Scientist: How does a nanobody grip a surface of strands and helices where aromatic and aliphatic side chains lie among charged ones? It has to cover the greasy parts without burying polar groups unpaired.

Colleague: That is the problem posed by this PqqD family protein from a Bdellovibrionales bacterium. The structures and binding effects here are computed, not measured.

Scientist: The target sequence is: MWKQHKDVVTQENKEGAFLLHMQTGVYFGLDEVGKIIWSQLKNSCNTKDIYEFIASSYNIPIHQAKSDTLEFIQHLQENELIVEEL

The starting nanobody is: QVQLQESGGGLVQAGDSLRLSCAASGRTFSDLVMGWFRQAPGKEREFVAASGLPTFYADSVKGRFTISRNNAKNTVYLQMNSLKPEDTAVYYCVAQEFILLPFGTSFSPFRYWGQGTQVTVSS

A model of the two together, with the target as the first chain:
């Protein structure tokens, strides 16, 4: 289960969102789909629910949605933008 | 590789304004997110402002400080208005490179830091 890190601030617009980690200074830009995923991470969310949602919502093959989502989640974790909740 | 040089620090009185500059060299400036951190004596470094696609400000400086950039000069600026004794710190210029990812753009964890410029605000 993944959740937004408490020290990340977000600025949204109609096209996407931008994130800043207030402690590390990491700056992350999101497109519209990334913004939607990010909003789901306000509450704990597992990776499978995310990529199943993406595949269904955007009519994308499930293996492509999974691959893209795993890469996206990995980069968020590596940059401390999300934390794992048990 | 990116090199950053800050300038414009100094001693001012509370309520005064000061403008910091940071010149970047080495890599293409337009591919960088530029920003400022500060460190007061005995404290940890804290975020001040970042200039990328949107700007971000720390709550403690919002409405008083303005970050801007001039890509032709490879320079980022921090306009500091209504300065307070609490703003006393060494101010560091910071830069990050862009990378491309699914669902968005991420910035490299490699950050470039300047040497710092002292700002002192007396009561």

Numbering runs sequentially along each chain, with no antibody scheme. Substitutions are always in the binder, and each candidate is compared with the reference, the best design so far. What about Phe56 to Glu, Pro102 to Lys and Arg111 to Ser?

Colleague: Predicted binding is weaker. Neither this candidate nor the starting design has a dependable pose, so contacts cannot explain the difference.

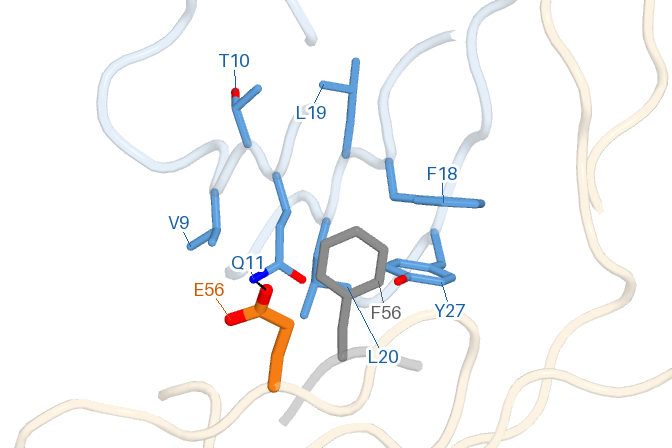
Binder Phe56 to Glu near target Phe18, Leu20 and Tyr27, with the old side chain gray, the new one orange and target residues blue. Throughout, dashed lines are the polar contacts of just the one model drawn; the text goes by what most predictions agree on, which may be fewer bonds.

Scientist: And Pro54 to Val in CDR2, with Phe107 to Trp in CDR3?

Colleague: It is far more likely to bind, by the model, and becomes the reference. A defined pose emerges, with Val54 against target Glu15. Trp107 lies against target Phe18, Tyr27, Phe28 and Gly29 and forms a backbone hydrogen bond with Tyr27. Its broad indole plausibly suits these aromatic strands, though either substitution could be responsible.

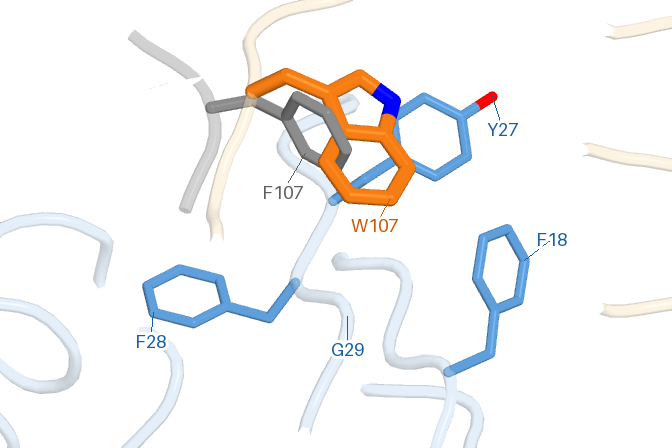
Phe107 to Trp beside target Phe18, Tyr27, Phe28 and Gly29.

Scientist: Suppose CDR3 takes Leu101 to Asn, Trp107 to Phe and Ser108 to Trp.

Colleague: Expect a much weaker binder, with no reliable pose. In the reference, Leu101 touches target Phe28 and His75, while Ser108 grazes target Gly25 and Tyr27. Losing both a nonpolar contact and the indole may be costly.

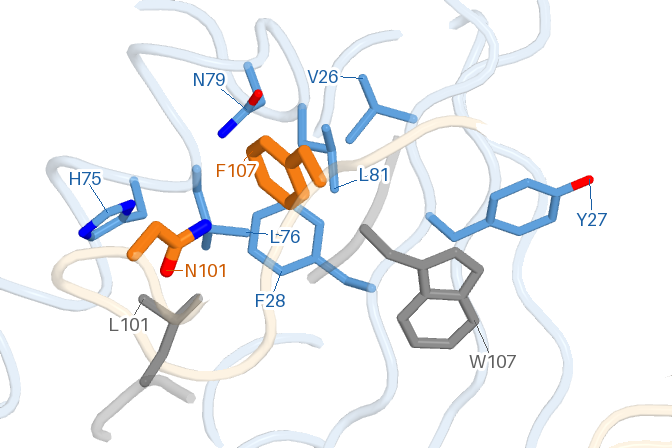
Trp107 to Phe and Leu101 to Asn, overlaid on the reference pose, near target Tyr27, Phe28 and His75.

Scientist: Leu101 to Ile, Phe103 to Ile and Pro109 to Arg?

Colleague: These are predicted to destabilize the complex greatly, leaving the pose uncertain. Phe103 normally nestles among the target's helical Val33, Gly34, Ile37, Asp68 and Phe72, its backbone bonded to target Asp31. Ile may fill that space poorly, and Arg replaces the proline resting on target Gly25.

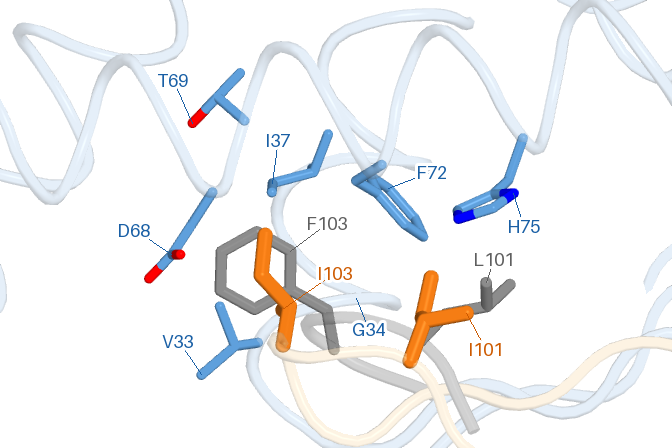
Phe103 to Ile and Leu101 to Ile near target Ile37, Phe72 and His75.

Scientist: How about Leu101 to Tyr with Phe103 to Met?

Colleague: Predicted binding is much weaker, without a settled pose. Tyr may be too bulky beside target Phe28 and His75, and flexible Met lacks the flat ring that sits between the helices.

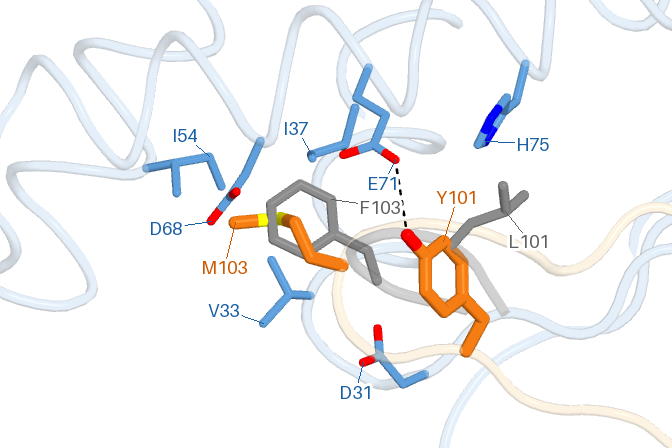
Phe103 to Met and Leu101 to Tyr near target Val33, Ile37 and His75.

Scientist: Take Ala58 to Val, Phe103 to Leu and Gly104 to Glu.

Colleague: By the model, binding is far less likely, and no clear pose remains. Ala58 only brushes target Gln11. Besides the lost ring, a glycine skimming target Gly29, Leu30 and Asp31 becomes an acid, which that aspartate could repel.

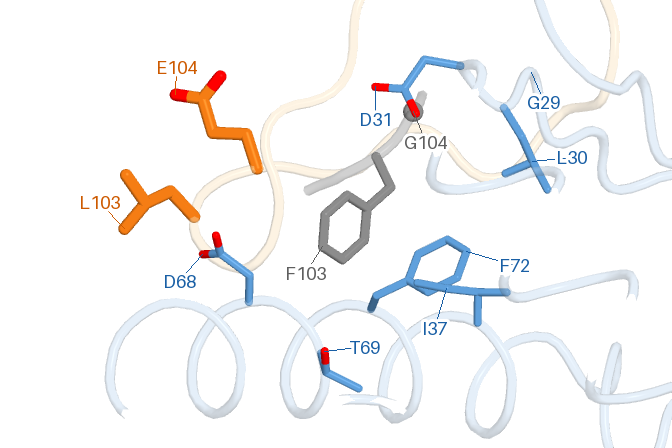
Phe103 to Leu and Gly104 to Glu, overlaid on the reference pose, near target Asp31, Ile37 and Phe72.

Scientist: What of Ala58 to Asp, Phe103 to His and Phe110 to Trp?

Colleague: This is expected to be a much weaker binder, and its placement is unresolved. His keeps a ring but brings polar nitrogens to a largely greasy pocket. Enlarging Phe110, which rests on target Tyr27, could also contribute.

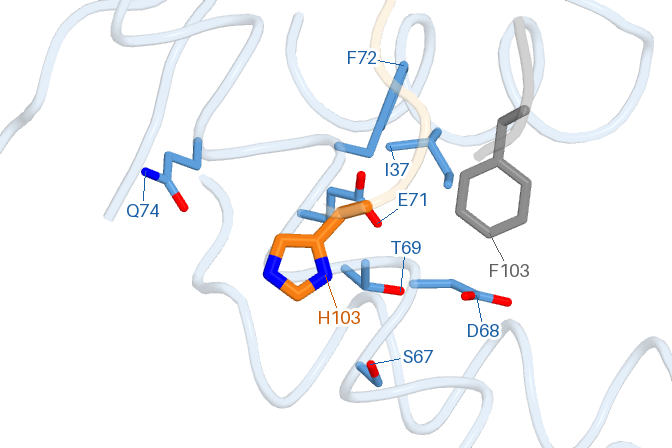
Phe103 to His, overlaid on the reference pose, near target Ile37, Asp68 and Phe72.

Scientist: Phe56 to Leu together with Gly104 to Asp?

Colleague: The pair is predicted to destabilize the complex severely, and the pose becomes doubtful. In the reference, Phe56 covers target Gly16, Ala17 and Phe18. Leu offers less flat surface, while Asp104 would put negative charge near target Asp31.

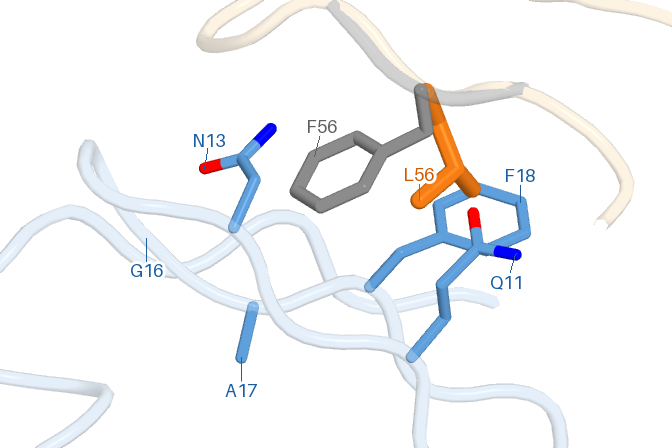
Phe56 to Leu, overlaid on the reference pose, near target Gly16, Ala17 and Phe18.

Scientist: Within CDR2, what do Val54 to His, Phe56 to Met and Asp59 to Ile do?

Colleague: Predicted binding is far weaker, although a pose survives. Residue 54 trades target Glu15 for Asp31, Met56 keeps target Ala17 and Phe18 but loses Gly16, and residue 59 still just grazes target Gln11. Binder Tyr57 loses its backbone hydrogen bond to that glutamine, suggesting a less well seated loop.

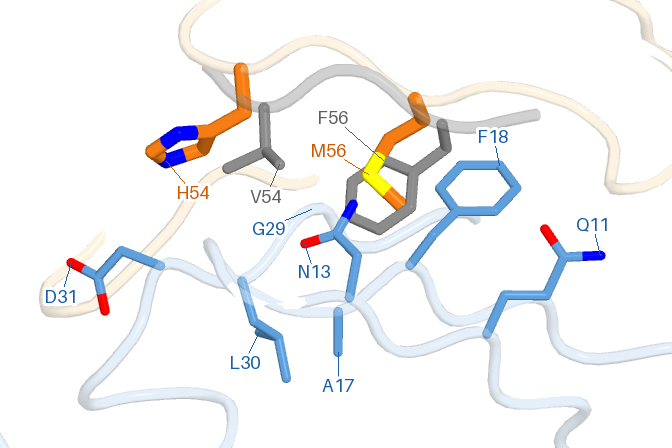
Phe56 to Met and Val54 to His near target Ala17, Phe18 and Asp31.

Scientist: Consider Leu53 to Tyr, Phe56 to Leu and Phe103 to Thr.

Colleague: The model makes it much less likely to bind and finds no firm pose. Leu53 has only glancing contact with target Gly29 and Asp31. Two well-packed rings disappear, and small, polar Thr probably leaves the helical pocket underfilled.

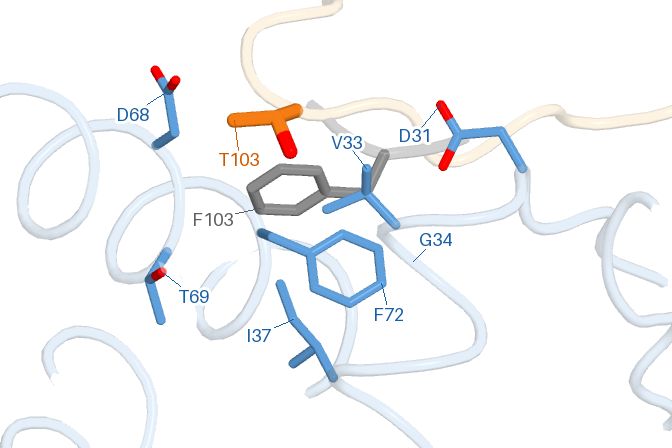
Phe103 to Thr near target Val33, Ile37 and Phe72.

Scientist: And Phe56 to Ala, Phe103 to His and Trp107 to Tyr?

Colleague: A far weaker binder is expected, with no trustworthy pose. Aromatics contacting the target's Phe18, helical pocket and Tyr27 all shrink or turn more polar, so their effects cannot be separated.

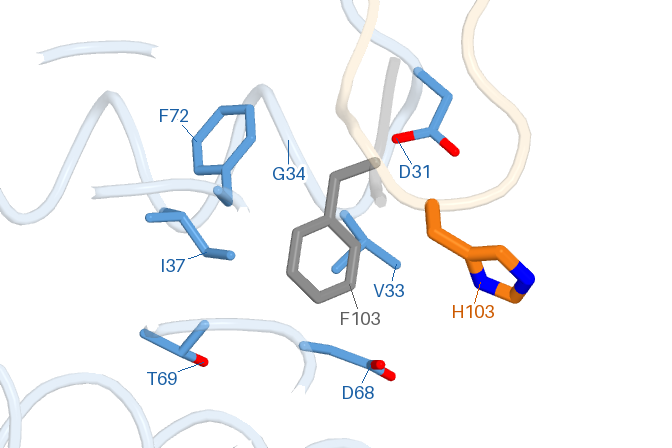
Phe103 to His near target Val33, Asp68 and Phe72.

Scientist: What happens with Phe29 to Ile, Leu53 to Phe and Ser106 to Leu?

Colleague: They are predicted to stabilize the complex, giving a new reference. Residue 29, in CDR1, has no lasting contact either way. Phe53 now meets target Phe18 and forms a backbone hydrogen bond to target Tyr27. Leu106 keeps serine's contact with target Phe28 and also reaches Asn79.

The pose shifts, bringing binder Val33 onto target Tyr27 and framework Phe37 onto target Thr24. Binder Phe47 moves from target Phe18 to Leu20, while binder Thr55 and Phe56 lose target Asn13 and Gly16, respectively. Added nonpolar surface may explain the net gain.

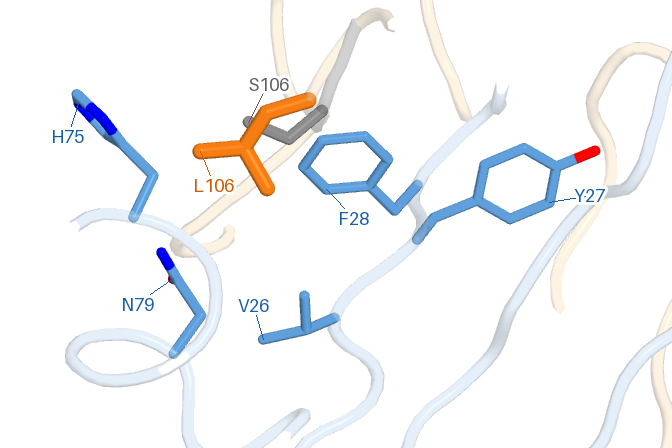
Ser106 to Leu beside target Phe28 and Asn79.

Scientist: From there, Gly52 to Lys and Gly104 to Ser?

Colleague: Predicted binding is much weaker. Residue 52 still only brushes target Tyr27, and Ser104 actually packs against target Phe28 and Phe72, where glycine made light contacts along target residues 28 to 31. Contacts don't explain the loss; perhaps the loops need glycine's backbone freedom.

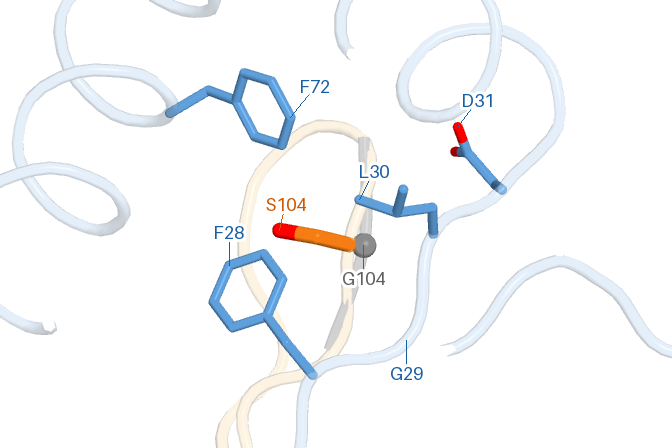
Gly104 to Ser near target Phe28, Asp31 and Phe72.

Scientist: Gly52 to Val, Phe103 to Leu and Ser108 to Asn?

Colleague: Binding is far less likely, by the model, and the pose is undefined. In this reference Ser108 touches target Val26 and hydrogen-bonds to target Asn79. Longer Asn might miss that bond, while a glycine and the pocket's ring are also lost.

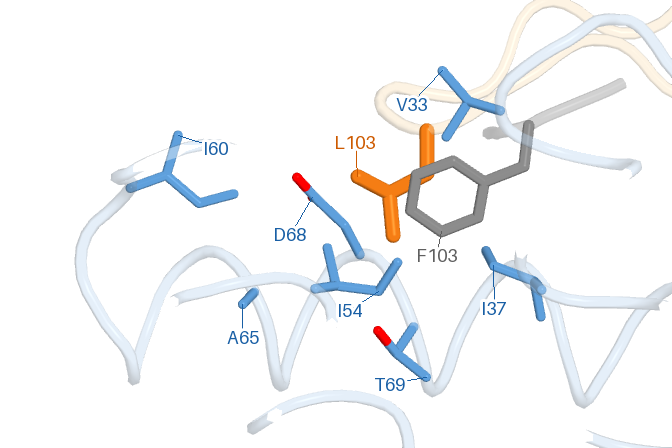
Phe103 to Leu near target Val33, Ile37 and Asp68.

Scientist: What about Ala50 to Asp with Leu101 to Glu?

Colleague: They are predicted to destabilize the complex sharply, with no convincing pose. Ala50 skims target Leu20 and Tyr27, and Leu101 lies against target Phe28 and His75. Carboxylates would probably lose water at both sites with little compensation.

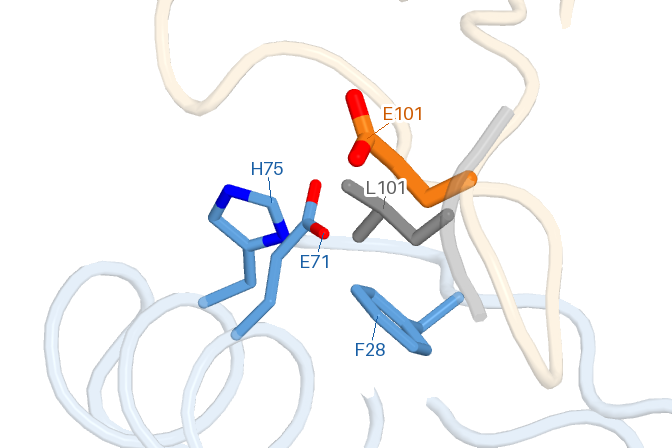
Leu101 to Glu near target Phe28, Glu71 and His75.

Scientist: How do Val54 to Thr, Phe103 to Tyr and Leu106 to Ala fare?

Colleague: The candidate is expected to be a much weaker binder. Thr54 retains valine's contacts with target Phe18 and Tyr27 and swaps packing for a hydrogen bond at target Gln11. Tyr103 keeps phenylalanine's contacts, while Ala106 holds target Phe28 but loses Asn79. Lost packing or a buried hydroxyl could be responsible, but the contacts change little for so large a drop.

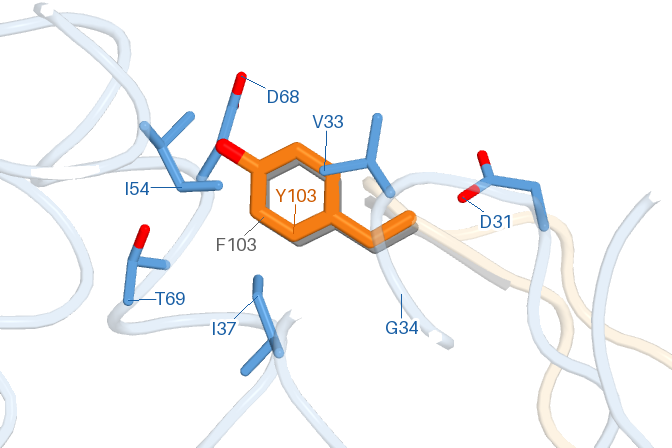
Phe103 to Tyr near target Val33, Ile37 and Asp68.

Scientist: And Asp31 to Asn, Leu101 to Val and Phe110 to Glu?

Colleague: Predicted binding is stronger, so all three are kept. Val101 preserves leucine's contacts with target Phe28 and His75. Binder residue 31 has no persistent contact before or after, and Glu110 gives up phenylalanine's contact with target Gly25. These contacts don't account for the gain.

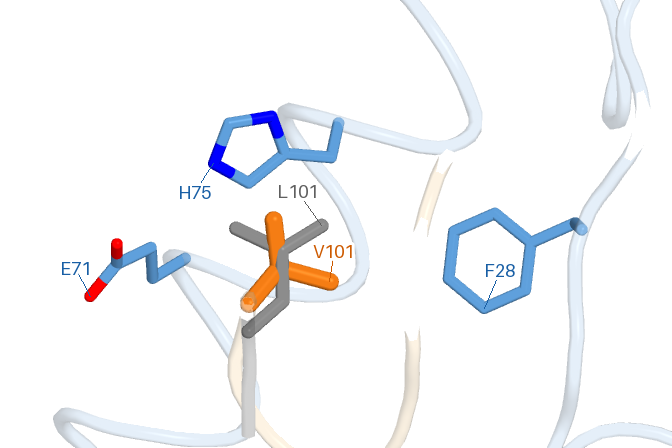
Leu101 to Val beside target Phe28, Glu71 and His75.

Scientist: Which design comes out best overall?

Colleague: That one, with a confidently modelled interface and far stronger predicted binding than the start. Its sequence is: QVQLQESGGGLVQAGDSLRLSCAASGRTISNLVMGWFRQAPGKEREFVAASGFVTFYADSVKGRFTISRNNAKNTVYLQMNSLKPEDTAVYYCVAQEFILVPFGTLWSPERYWGQGTQVTVSS

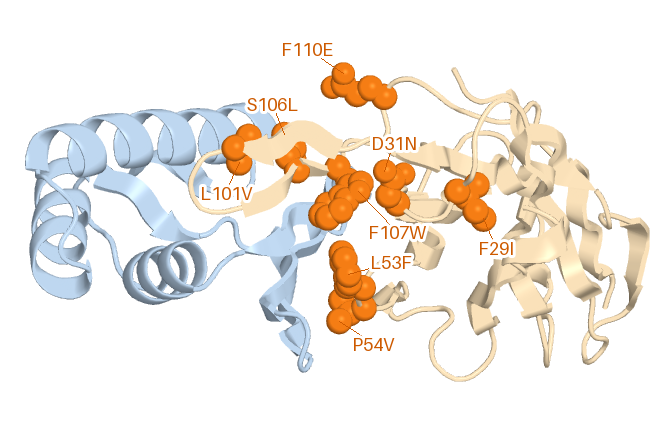
The final complex, with the target pale blue, the binder pale orange and side chains that differ from the start as orange spheres.

Scientist: So what does this target want from a binder?

Colleague: The predictions favor nonpolar packing supported by backbone hydrogen bonds. In CDR3, that means Phe103 in the helical pocket, Trp107 on target Tyr27, and aliphatic Val101 and Leu106 against target Phe28. Binder residues 103, 105 and 107 pair their backbones with target Asp31, Gly29 and Tyr27. In CDR2, hydrophobic Phe53, Val54 and Phe56 cover the strands around target Phe18, while framework Phe37 and Phe47 extend the interface.

The predictions disfavor replacing Phe56, Phe103 or Trp107, adding side chains at Gly52 or Gly104, and placing acids at binder positions 50 or 101. Every candidate combines substitutions, so each single-position preference remains an inference.